Student: The target is human lysosomal thioesterase PPT2: SYKPVIVVHGLFDSSYSFRHLLEYINETHPGTVVTVLDLFDGRESLRPLWEQVQGFREAVVPIMAKAPQGVHLICYSQGGLVCRALLSVMDDHNVDSFISLSSPQMGQYGDTDYLKWLFPTSMRSNLYRICYSPWGQEFSICNYWHDPHHDDLYLNASSFLALINGERDHPNATVWRKNFLRVGHLVLIGGPDDGVITPWQSSFFGFYDANETVLEMEEQLVYLRDSFGLKTLLARGAIVRCPMAGISHTAWHSNRTLYETCIEPWLS

The starting antibody Fv, numbered sequentially along each chain, is: VH: QVQLVQSGAEVKKPGSSVKVSCKASGGTFSNYAISWVRQAPGQGLEYLGYIIPEYGTANYNEKFKGRVTITADKSTSTAYMELSSLRSEDTAVYYCARGSKWFDSLPYYMDVWGQGTMVTVSS VL: DVVMTQSPLSLPVTLGQPASISCRSSQSLVHSDGNTYLYWFQQRPGQSPRRLIYKVSNRDSGVPDRFSGSGSGTDFTLKISRVEAEDVGVYYCMQGTYWPPTFGQGTKLEIK

Predicted starting complex, target first:
Amino acid sequence: SYKPVIVVHGLFDSSYSFRHLLEYINETHPGTVVTVLDLFDGRESLRPLWEQVQGFREAVVPIMAKAPQGVHLICYSQGGLVCRALLSVMDDHNVDSFISLSSPQMGQYGDTDYLKWLFPTSMRSNLYRICYSPWGQEFSICNYWHDPHHDDLYLNASSFLALINGERDHPNATVWRKNFLRVGHLVLIGGPDDGVITPWQSSFFGFYDANETVLEMEEQLVYLRDSFGLKTLLARGAIVRCPMAGISHTAWHSNRTLYETCIEPWLS
Amino acid sequence: QVQLVQSGAEVKKPGSSVKVSCKASGGTFSNYAISWVRQAPGQGLEYLGYIIPEYGTANYNEKFKGRVTITADKSTSTAYMELSSLRSEDTAVYYCARGSKWFDSLPYYMDVWGQGTMVTVSS
Amino acid sequence: DVVMTQSPLSLPVTLGQPASISCRSSQSLVHSDGNTYLYWFQQRPGQSPRRLIYKVSNRDSGVPDRFSGSGSGTDFTLKISRVEAEDVGVYYCMQGTYWPPTFGQGTKLEIK
């Protein structure tokens, strides 16, 4: 039998969006119990990410308890950040595959339609004024906003991303790293045609330097310092990178080629 | 300087398959996107798909999905394009082209091209 | 698929005179990262395509400065300030913003 799969959706999203993914799993892994968590739907996905992490934690505990041999996580977009924080705060998680489906793991720095809806008069060059305020940090989008031109503000104001990345000192950082390292595999999925995640390489722990040149995961300080375990995971062969062009942000969970290539092999 | 050298011309019957090779030399291969493009006689260019050899990830223009398979062998720095169920309208020159490193930019930059492989489909 | 429309399809030009090729896309080519992924390729007779211009206006290394690209949104232009004999061939625009990449029909540049 196959391990249960837990699915965590993204910003302005709901469990309905994953119907095609559920169909693909049923076809290739019949009998797999798949739970798409129906929490923080729609506008509720704007609530602070730590609140979302707490709510999702409460929902996954009974699922994991019923599956002592382990579970898999498939976490889409903003949901991938929720899942990474879950893996850090849960000392008893039993996640084998953490599948990060086009998630802004190193942050977001892009003018997108959903940001225009939320902050209509802002542009990426000035959004730091909103996001790096106490009021701005009450919105999930601002919890992972990462302006490469205002790094000092990011490091001081980020209530979520700078903490889970180990970019700002936190008393739990050592424990969070230990917990995250218990994951069996970290599967990173994304691609250049996503159109929302900016830079798209954030899905692979890449990000802009101050000149907006994208640096790879292995060039990031958080990797070099092994702040939350990326260097250790890579050395174990536990990080799988699966880049795929030709997929827009809303299509990652409804593309059969993507599923067969990047997801299916990790659903043991 | 990287060069892409393709396999020689092929003549095929309708309904058969063809597999064209593209060998990279004088540079790195595995972490670059390798694209395939075709050009029917007297016609324009048509994108088929790509592969990133380091990860074995490939994607195809929907027009050709189901008939085209793109693969790579990292040990020989060679990419392959296989087209099945050949028809007369598949008669074309098939080119491979190297994009940027998969991580640096879109794979469609196609700055280095192979010499082309003529595939003729006739009975 | 994004449709790329070139004009003219045939362009006879006298040596030393300017040439201009237009390319229009069926939708804006501006990407979420602010870039516009519009390319120009040259195919000389009997040769493989060669990239001339990337991201609207950036010349590749080794491309003469008589070639220039311009445009925005949906309308783009390749200009050759003084056509030389070696410029004979077919010119294609291509968009890379949306999957799959798509090419214009080509513009055949001839000396006469």

Tutor: Every structure and effect here comes from computer modelling of the interface, not from measurement.

Student: Is the candidate with glycine in place of VH Tyr109 expected to keep, gain or lose binding?

Tutor: It is likely to keep it. Neither residue touches the target steadily. Nearby, the backbones of VH Asp104 and Ser105 gain hydrogen bonds to target Gln201 and Trp200, while VL Ser32 loses its bond to target Gly195. The start remains the running best.

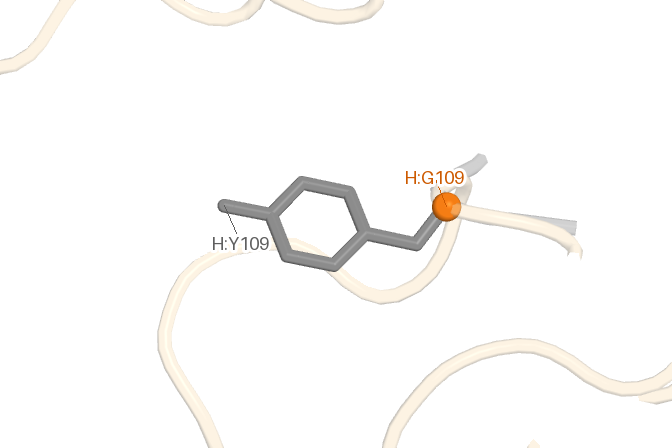
Glycine in place of VH Tyr109, old side chain gray and new orange, with no target residue (otherwise blue) close enough to draw. Dashes in these pictures mark polar contacts in a single prediction; the discussion ignores those that don't recur across predictions.

Student: Would glycine in place of VH Asp104 and threonine in place of VH Leu106 hurt binding?

Tutor: Yes, they are predicted to hurt badly. Position 106 loses its contact with target Pro192, and VH Phe103 leaves target Val214 and Leu215. Position 104 only grazes target Gln201 either way, but a flexible glycine may unsettle this loop, CDR-H3. Neither edit is kept.

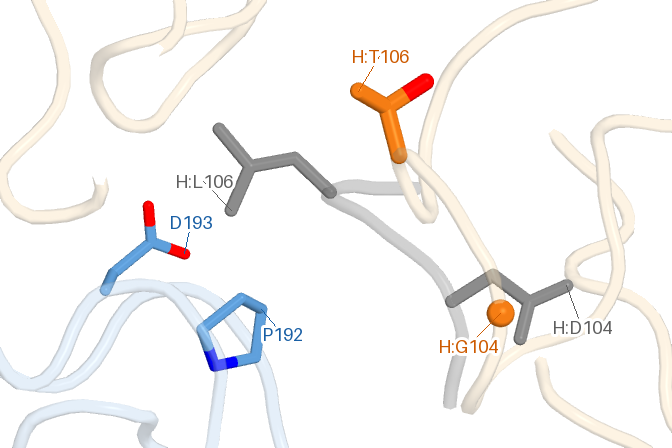
Glycine in place of VH Asp104 and threonine in place of VH Leu106, with target Pro192 and Asp193.

Student: Would serine in place of VH Asn59 make binding weaker or stronger?

Tutor: Weaker, the prediction says, so asparagine stays. Both hydrogen-bond to the backbone of target Ala245, so that bond does not explain it. The losses lie elsewhere, including VH Thr57 against target Pro243 and VH Tyr108 against target Asp193.

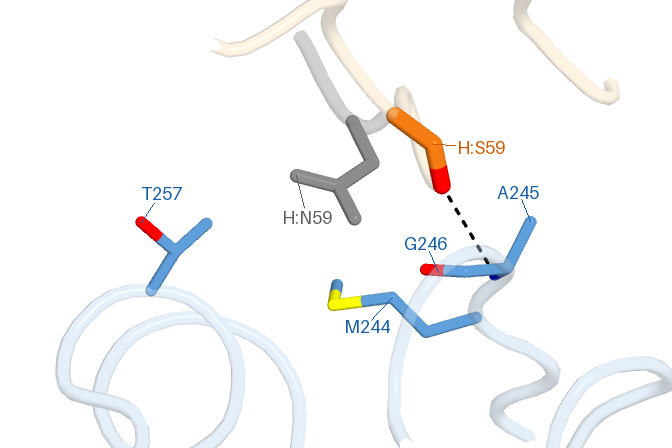
Serine in place of VH Asn59, with target Met244, Ala245 and Gly246.

Student: Should I worry that leucine in place of VH Ile52 and threonine in place of VH Leu106 might wreck binding?

Tutor: No, they seem to leave predicted binding alone, and the running best stands. Leucine covers target Pro243 much as isoleucine does, while the smaller threonine only brushes target Pro192. Since threonine is tolerated here, suspicion for the earlier large loss falls on VH Gly104.

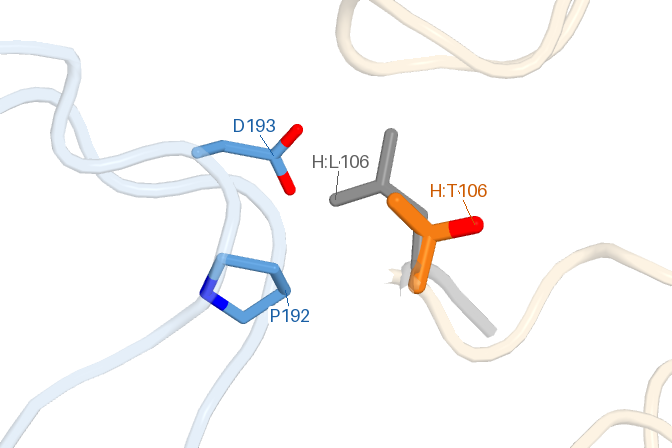
Threonine in place of VH Leu106, with target Pro192 and Asp193.

Student: Would the antibody bind better or worse with tyrosine in place of VL Ser32?

Tutor: Better, as modelled. Serine reaches only target Gly195. Tyrosine lies against target Asp194, Gly195 and Val196 and hydrogen-bonds to the backbone of Gly195 and Ile197. A broad ring with a polar tip plausibly suits this loop by both covering it and bonding to it. This candidate becomes the running best.

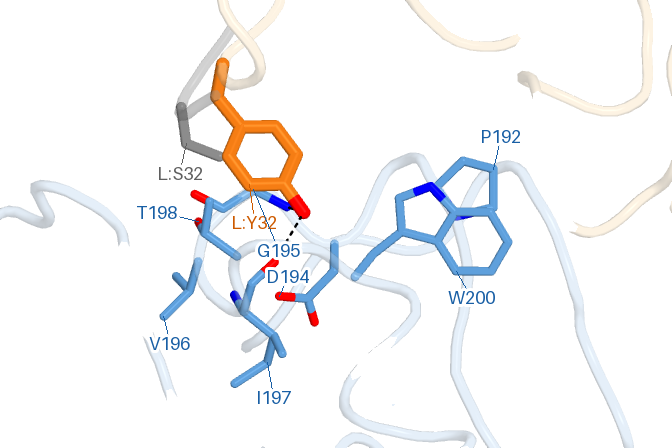
Tyrosine in place of VL Ser32, with target Asp194, Gly195, Val196 and Ile197.

Student: How does affinity change with leucine in place of VH Phe103, threonine in place of VH Leu106 and serine in place of VL Tyr32?

Tutor: Predicted affinity falls steeply, so the edits are dropped. Phenylalanine spans target Gln201, Val214, Leu215 and Glu216. Leucine keeps the backbone bond to target Gln201 but shifts onto Trp200 and Phe204, perhaps lacking the ring's reach. VH Thr106 hardly meets target Pro192, and VL Ser32 touches only target Gly195, so the blame may be shared.

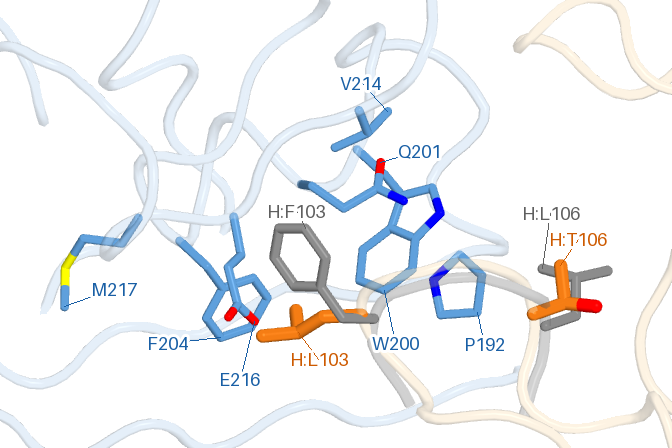
Leucine in place of VH Phe103 and threonine in place of VH Leu106, with target Pro192, Trp200, Phe204 and Val214.

Student: Is a candidate with tyrosine in place of VH Phe103, threonine in place of VH Leu106 and serine in place of VL Tyr32 expected to keep, gain or lose binding?

Tutor: It is expected to lose binding, though less than the leucine version, and is not kept. The two shared edits shed contacts as before. VH Tyr103 keeps the backbone bond to target Gln201 but rests only on Glu216. An aromatic ring seems preferable here, although the hydroxyl may fit poorly beside the target's nonpolar Val214 and Leu215.

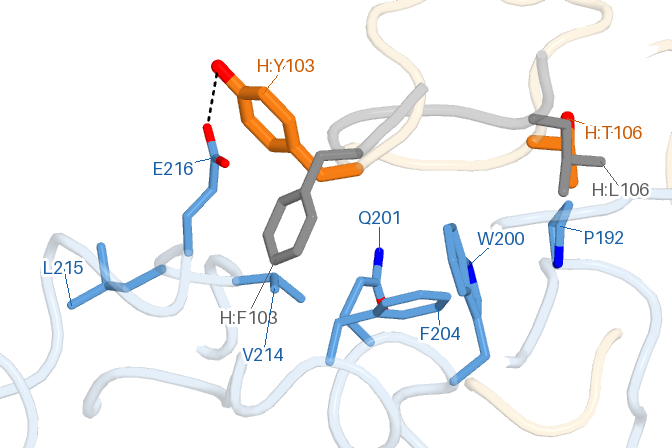
Tyrosine in place of VH Phe103 and threonine in place of VH Leu106, with target Pro192, Gln201, Val214 and Glu216.

Student: Would serine in place of VH Asn59, threonine in place of VH Leu106 and serine in place of VL Tyr32 hurt binding?

Tutor: No real effect is predicted, so the running best stands. VH Ser59 keeps the bond to target Ala245 and also nestles against it. Yet VH Thr106 has no steady contact, and VL Ser32 gives up tyrosine's bonds. Each serine is the poorer choice when compared singly, and the contacts do not explain why this combination holds up.

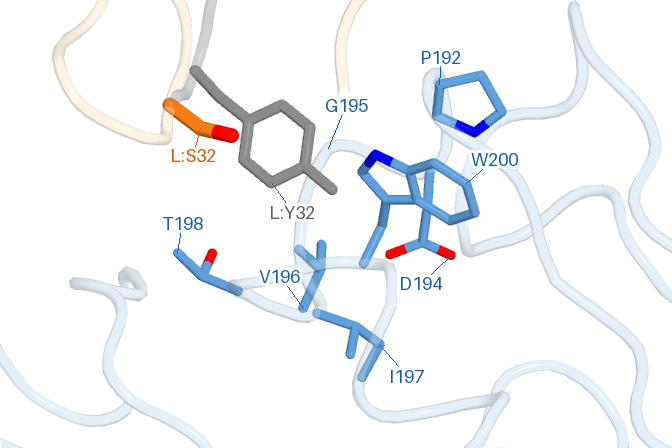
Serine in place of VL Tyr32, with target Gly195, Val196, Ile197 and Thr198.

Student: Would valine in place of VH Thr57, threonine in place of VH Leu106 and serine in place of VL Tyr32 make binding weaker or stronger?

Tutor: Much weaker, by prediction, so none is kept. In the running best, VH Thr57 touches target Cys242, Pro243 and Thr261 and hydrogen-bonds to the Pro243 backbone. Valine is similar in shape but lacks the hydroxyl, which may be the trouble. However, this candidate's placement is too uncertain to read any new contacts.

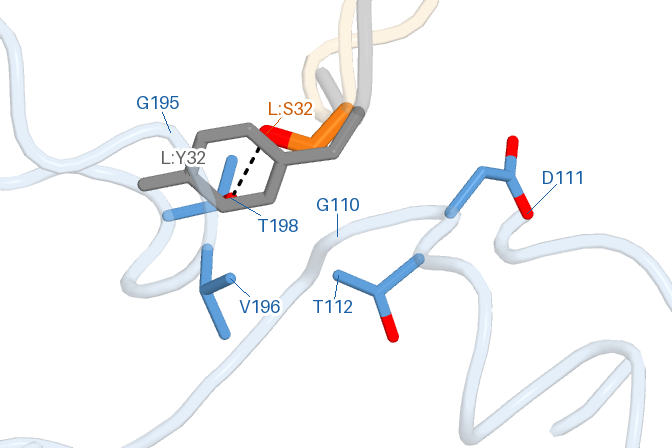
Serine in place of VL Tyr32, the old binder laid onto the new pose, with target Asp111, Gly195 and Val196.

Student: Should I worry about combining tryptophan in place of VH Tyr55, serine in place of VH Ala58, valine in place of VH Pro107 and asparagine in place of VL Thr97?

Tutor: No, modelled binding is about the same, and the running best is unchanged. Tryptophan lies on target Arg241 and Pro243 as tyrosine does, suggesting either ring serves. Valine keeps target Pro192 but loses Ala245. The other two positions stay on the fringe of the interface.

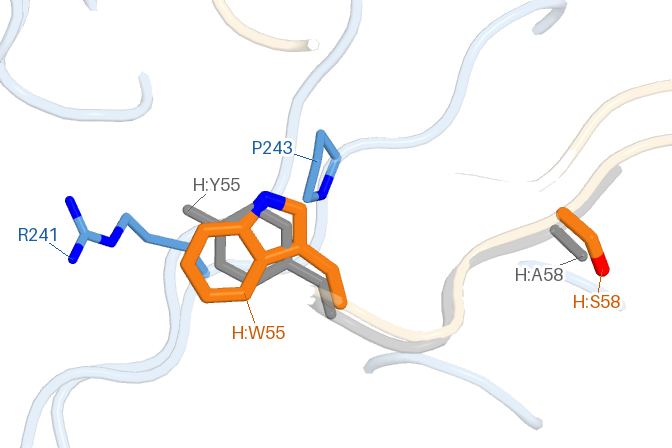
Tryptophan in place of VH Tyr55 and serine in place of VH Ala58, with target Arg241 and Pro243.

Student: Is binding better or worse with tyrosine in place of VH Ala33, threonine in place of VH Leu106, and arginine in place of both VL His31 and VL Tyr98?

Tutor: Better, in the prediction. VL Arg31 keeps histidine's bond to the backbone of target Pro192 and adds a salt bridge to target Asp193, which VL Arg98 also skims. VH Tyr33 reaches target Ala245, where alanine has no steady contact, while VH Thr106 lets go of target Pro192. Charge pairing is a plausible contributor, though no edit is isolated. All four enter the running best.

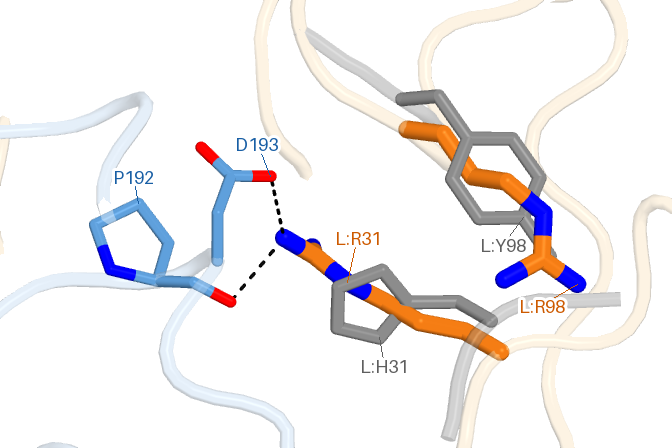
Arginine in place of VL His31 and VL Tyr98, with target Pro192 and Asp193.

Student: How do glycine in place of VH Thr57 and arginine in place of VH Tyr108 change affinity?

Tutor: They lower the computed affinity and are dropped. Glycine forfeits threonine's packing along target Cys242 to Met244 and its bond to Pro243. Arginine loses tyrosine's bond to target Asp193 and, despite its charge, finds no steady partner. VH Phe103 also loses much of its packing. Either edit could be responsible.

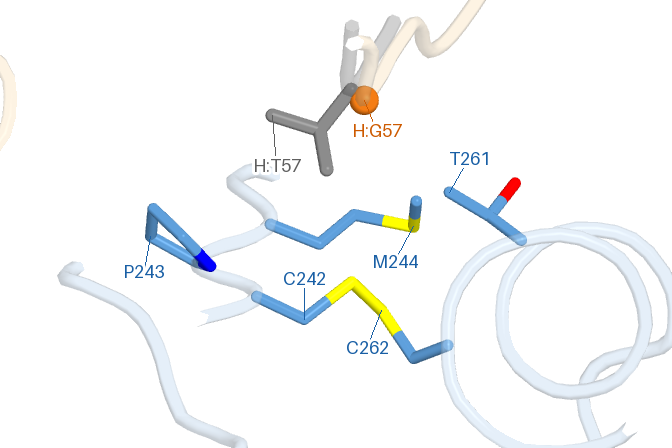
Glycine in place of VH Thr57, with target Cys242, Pro243, Met244 and Thr261.

Student: With asparagine in place of VH Ser30, isoleucine in place of VH Tyr50 and tyrosine in place of VL Arg98, should the candidate keep, gain or lose binding?

Tutor: It is predicted to gain, and becomes the running best. Isoleucine still touches target Ala245, without tyrosine's hydrogen bond. VH position 30 stays off the target, and VL position 98 loses a glancing contact. Meanwhile, VH Asn59 gains a bond to target Gly246, and VH Ser105 one to target Trp200. The loops may settle better, but no single edit can take the credit.

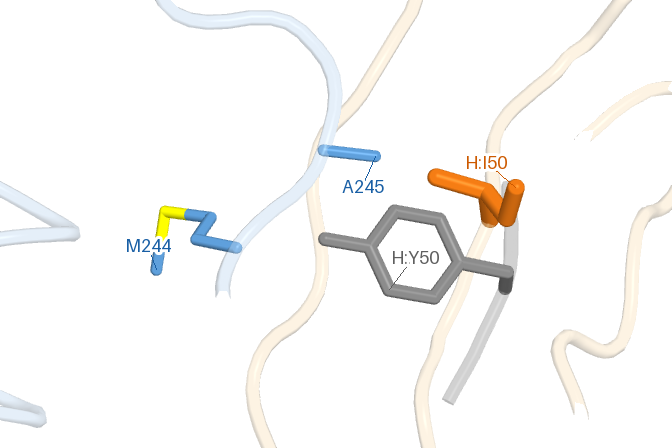
Isoleucine in place of VH Tyr50, with target Met244 and Ala245.

Student: Would serine in place of VH Tyr55 hurt binding?

Tutor: Yes, it is predicted to hurt, so tyrosine stays. Serine touches target Cys242 and bonds to the Pro243 backbone, but the ring's cover over target Arg241 and Pro243 is gone. VH Ile52 and Thr57 also stop packing against that proline. The new bond apparently cannot replace the lost surface.

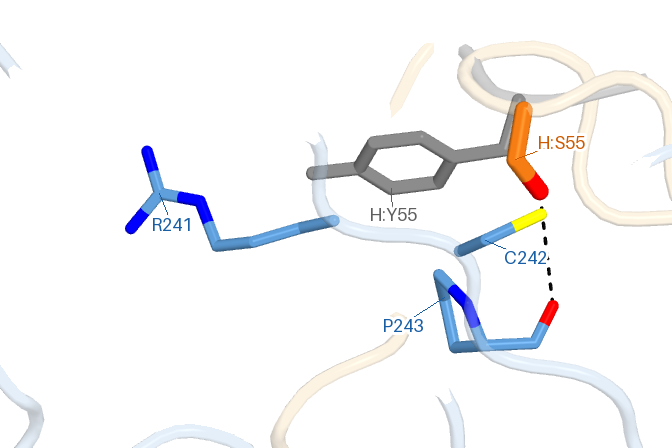
Serine in place of VH Tyr55, with target Arg241, Cys242 and Pro243.

Student: Which design is best overall?

Tutor: The one carrying VH Asn30, Tyr33, Ile50 and Thr106 with VL Arg31 and Tyr32. It has a confidently modelled interface and is predicted to bind far better than the start: VH: QVQLVQSGAEVKKPGSSVKVSCKASGGTFNNYYISWVRQAPGQGLEYLGIIIPEYGTANYNEKFKGRVTITADKSTSTAYMELSSLRSEDTAVYYCARGSKWFDSTPYYMDVWGQGTMVTVSS VL: DVVMTQSPLSLPVTLGQPASISCRSSQSLVRYDGNTYLYWFQQRPGQSPRRLIYKVSNRDSGVPDRFSGSGSGTDFTLKISRVEAEDVGVYYCMQGTYWPPTFGQGTKLEIK

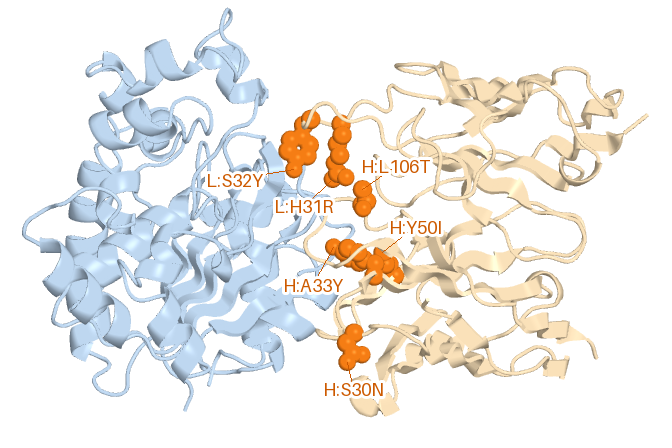
The whole final complex, target pale blue and binder pale orange, with side chains that differ from the start as orange spheres.

Student: What does this target want from a binder?

Tutor: Along the target loop from Pro192 to Thr198, the predictions favor tyrosine at VL 32, the one gain traced to a single edit. Less certainly, they favor VL Arg31 and VH Tyr108 as charged and hydrogen-bonding partners for target Asp193.

Around target Pro243 and Ala245, they favor an aromatic ring at VH 55, aliphatic side chains at VH 50 and 52, and VH Thr57 and Asn59 bonding to the target backbone. VH Trp102, never varied, covers target Trp200 and Phe204, while phenylalanine at VH 103 best reaches target Val214 to Glu216.

They argue against serine at VH 55 and, from combined edits only, against removing the hydroxyl at VH 57, replacing VH Phe103, or putting glycine at VH 104 or arginine at VH 108.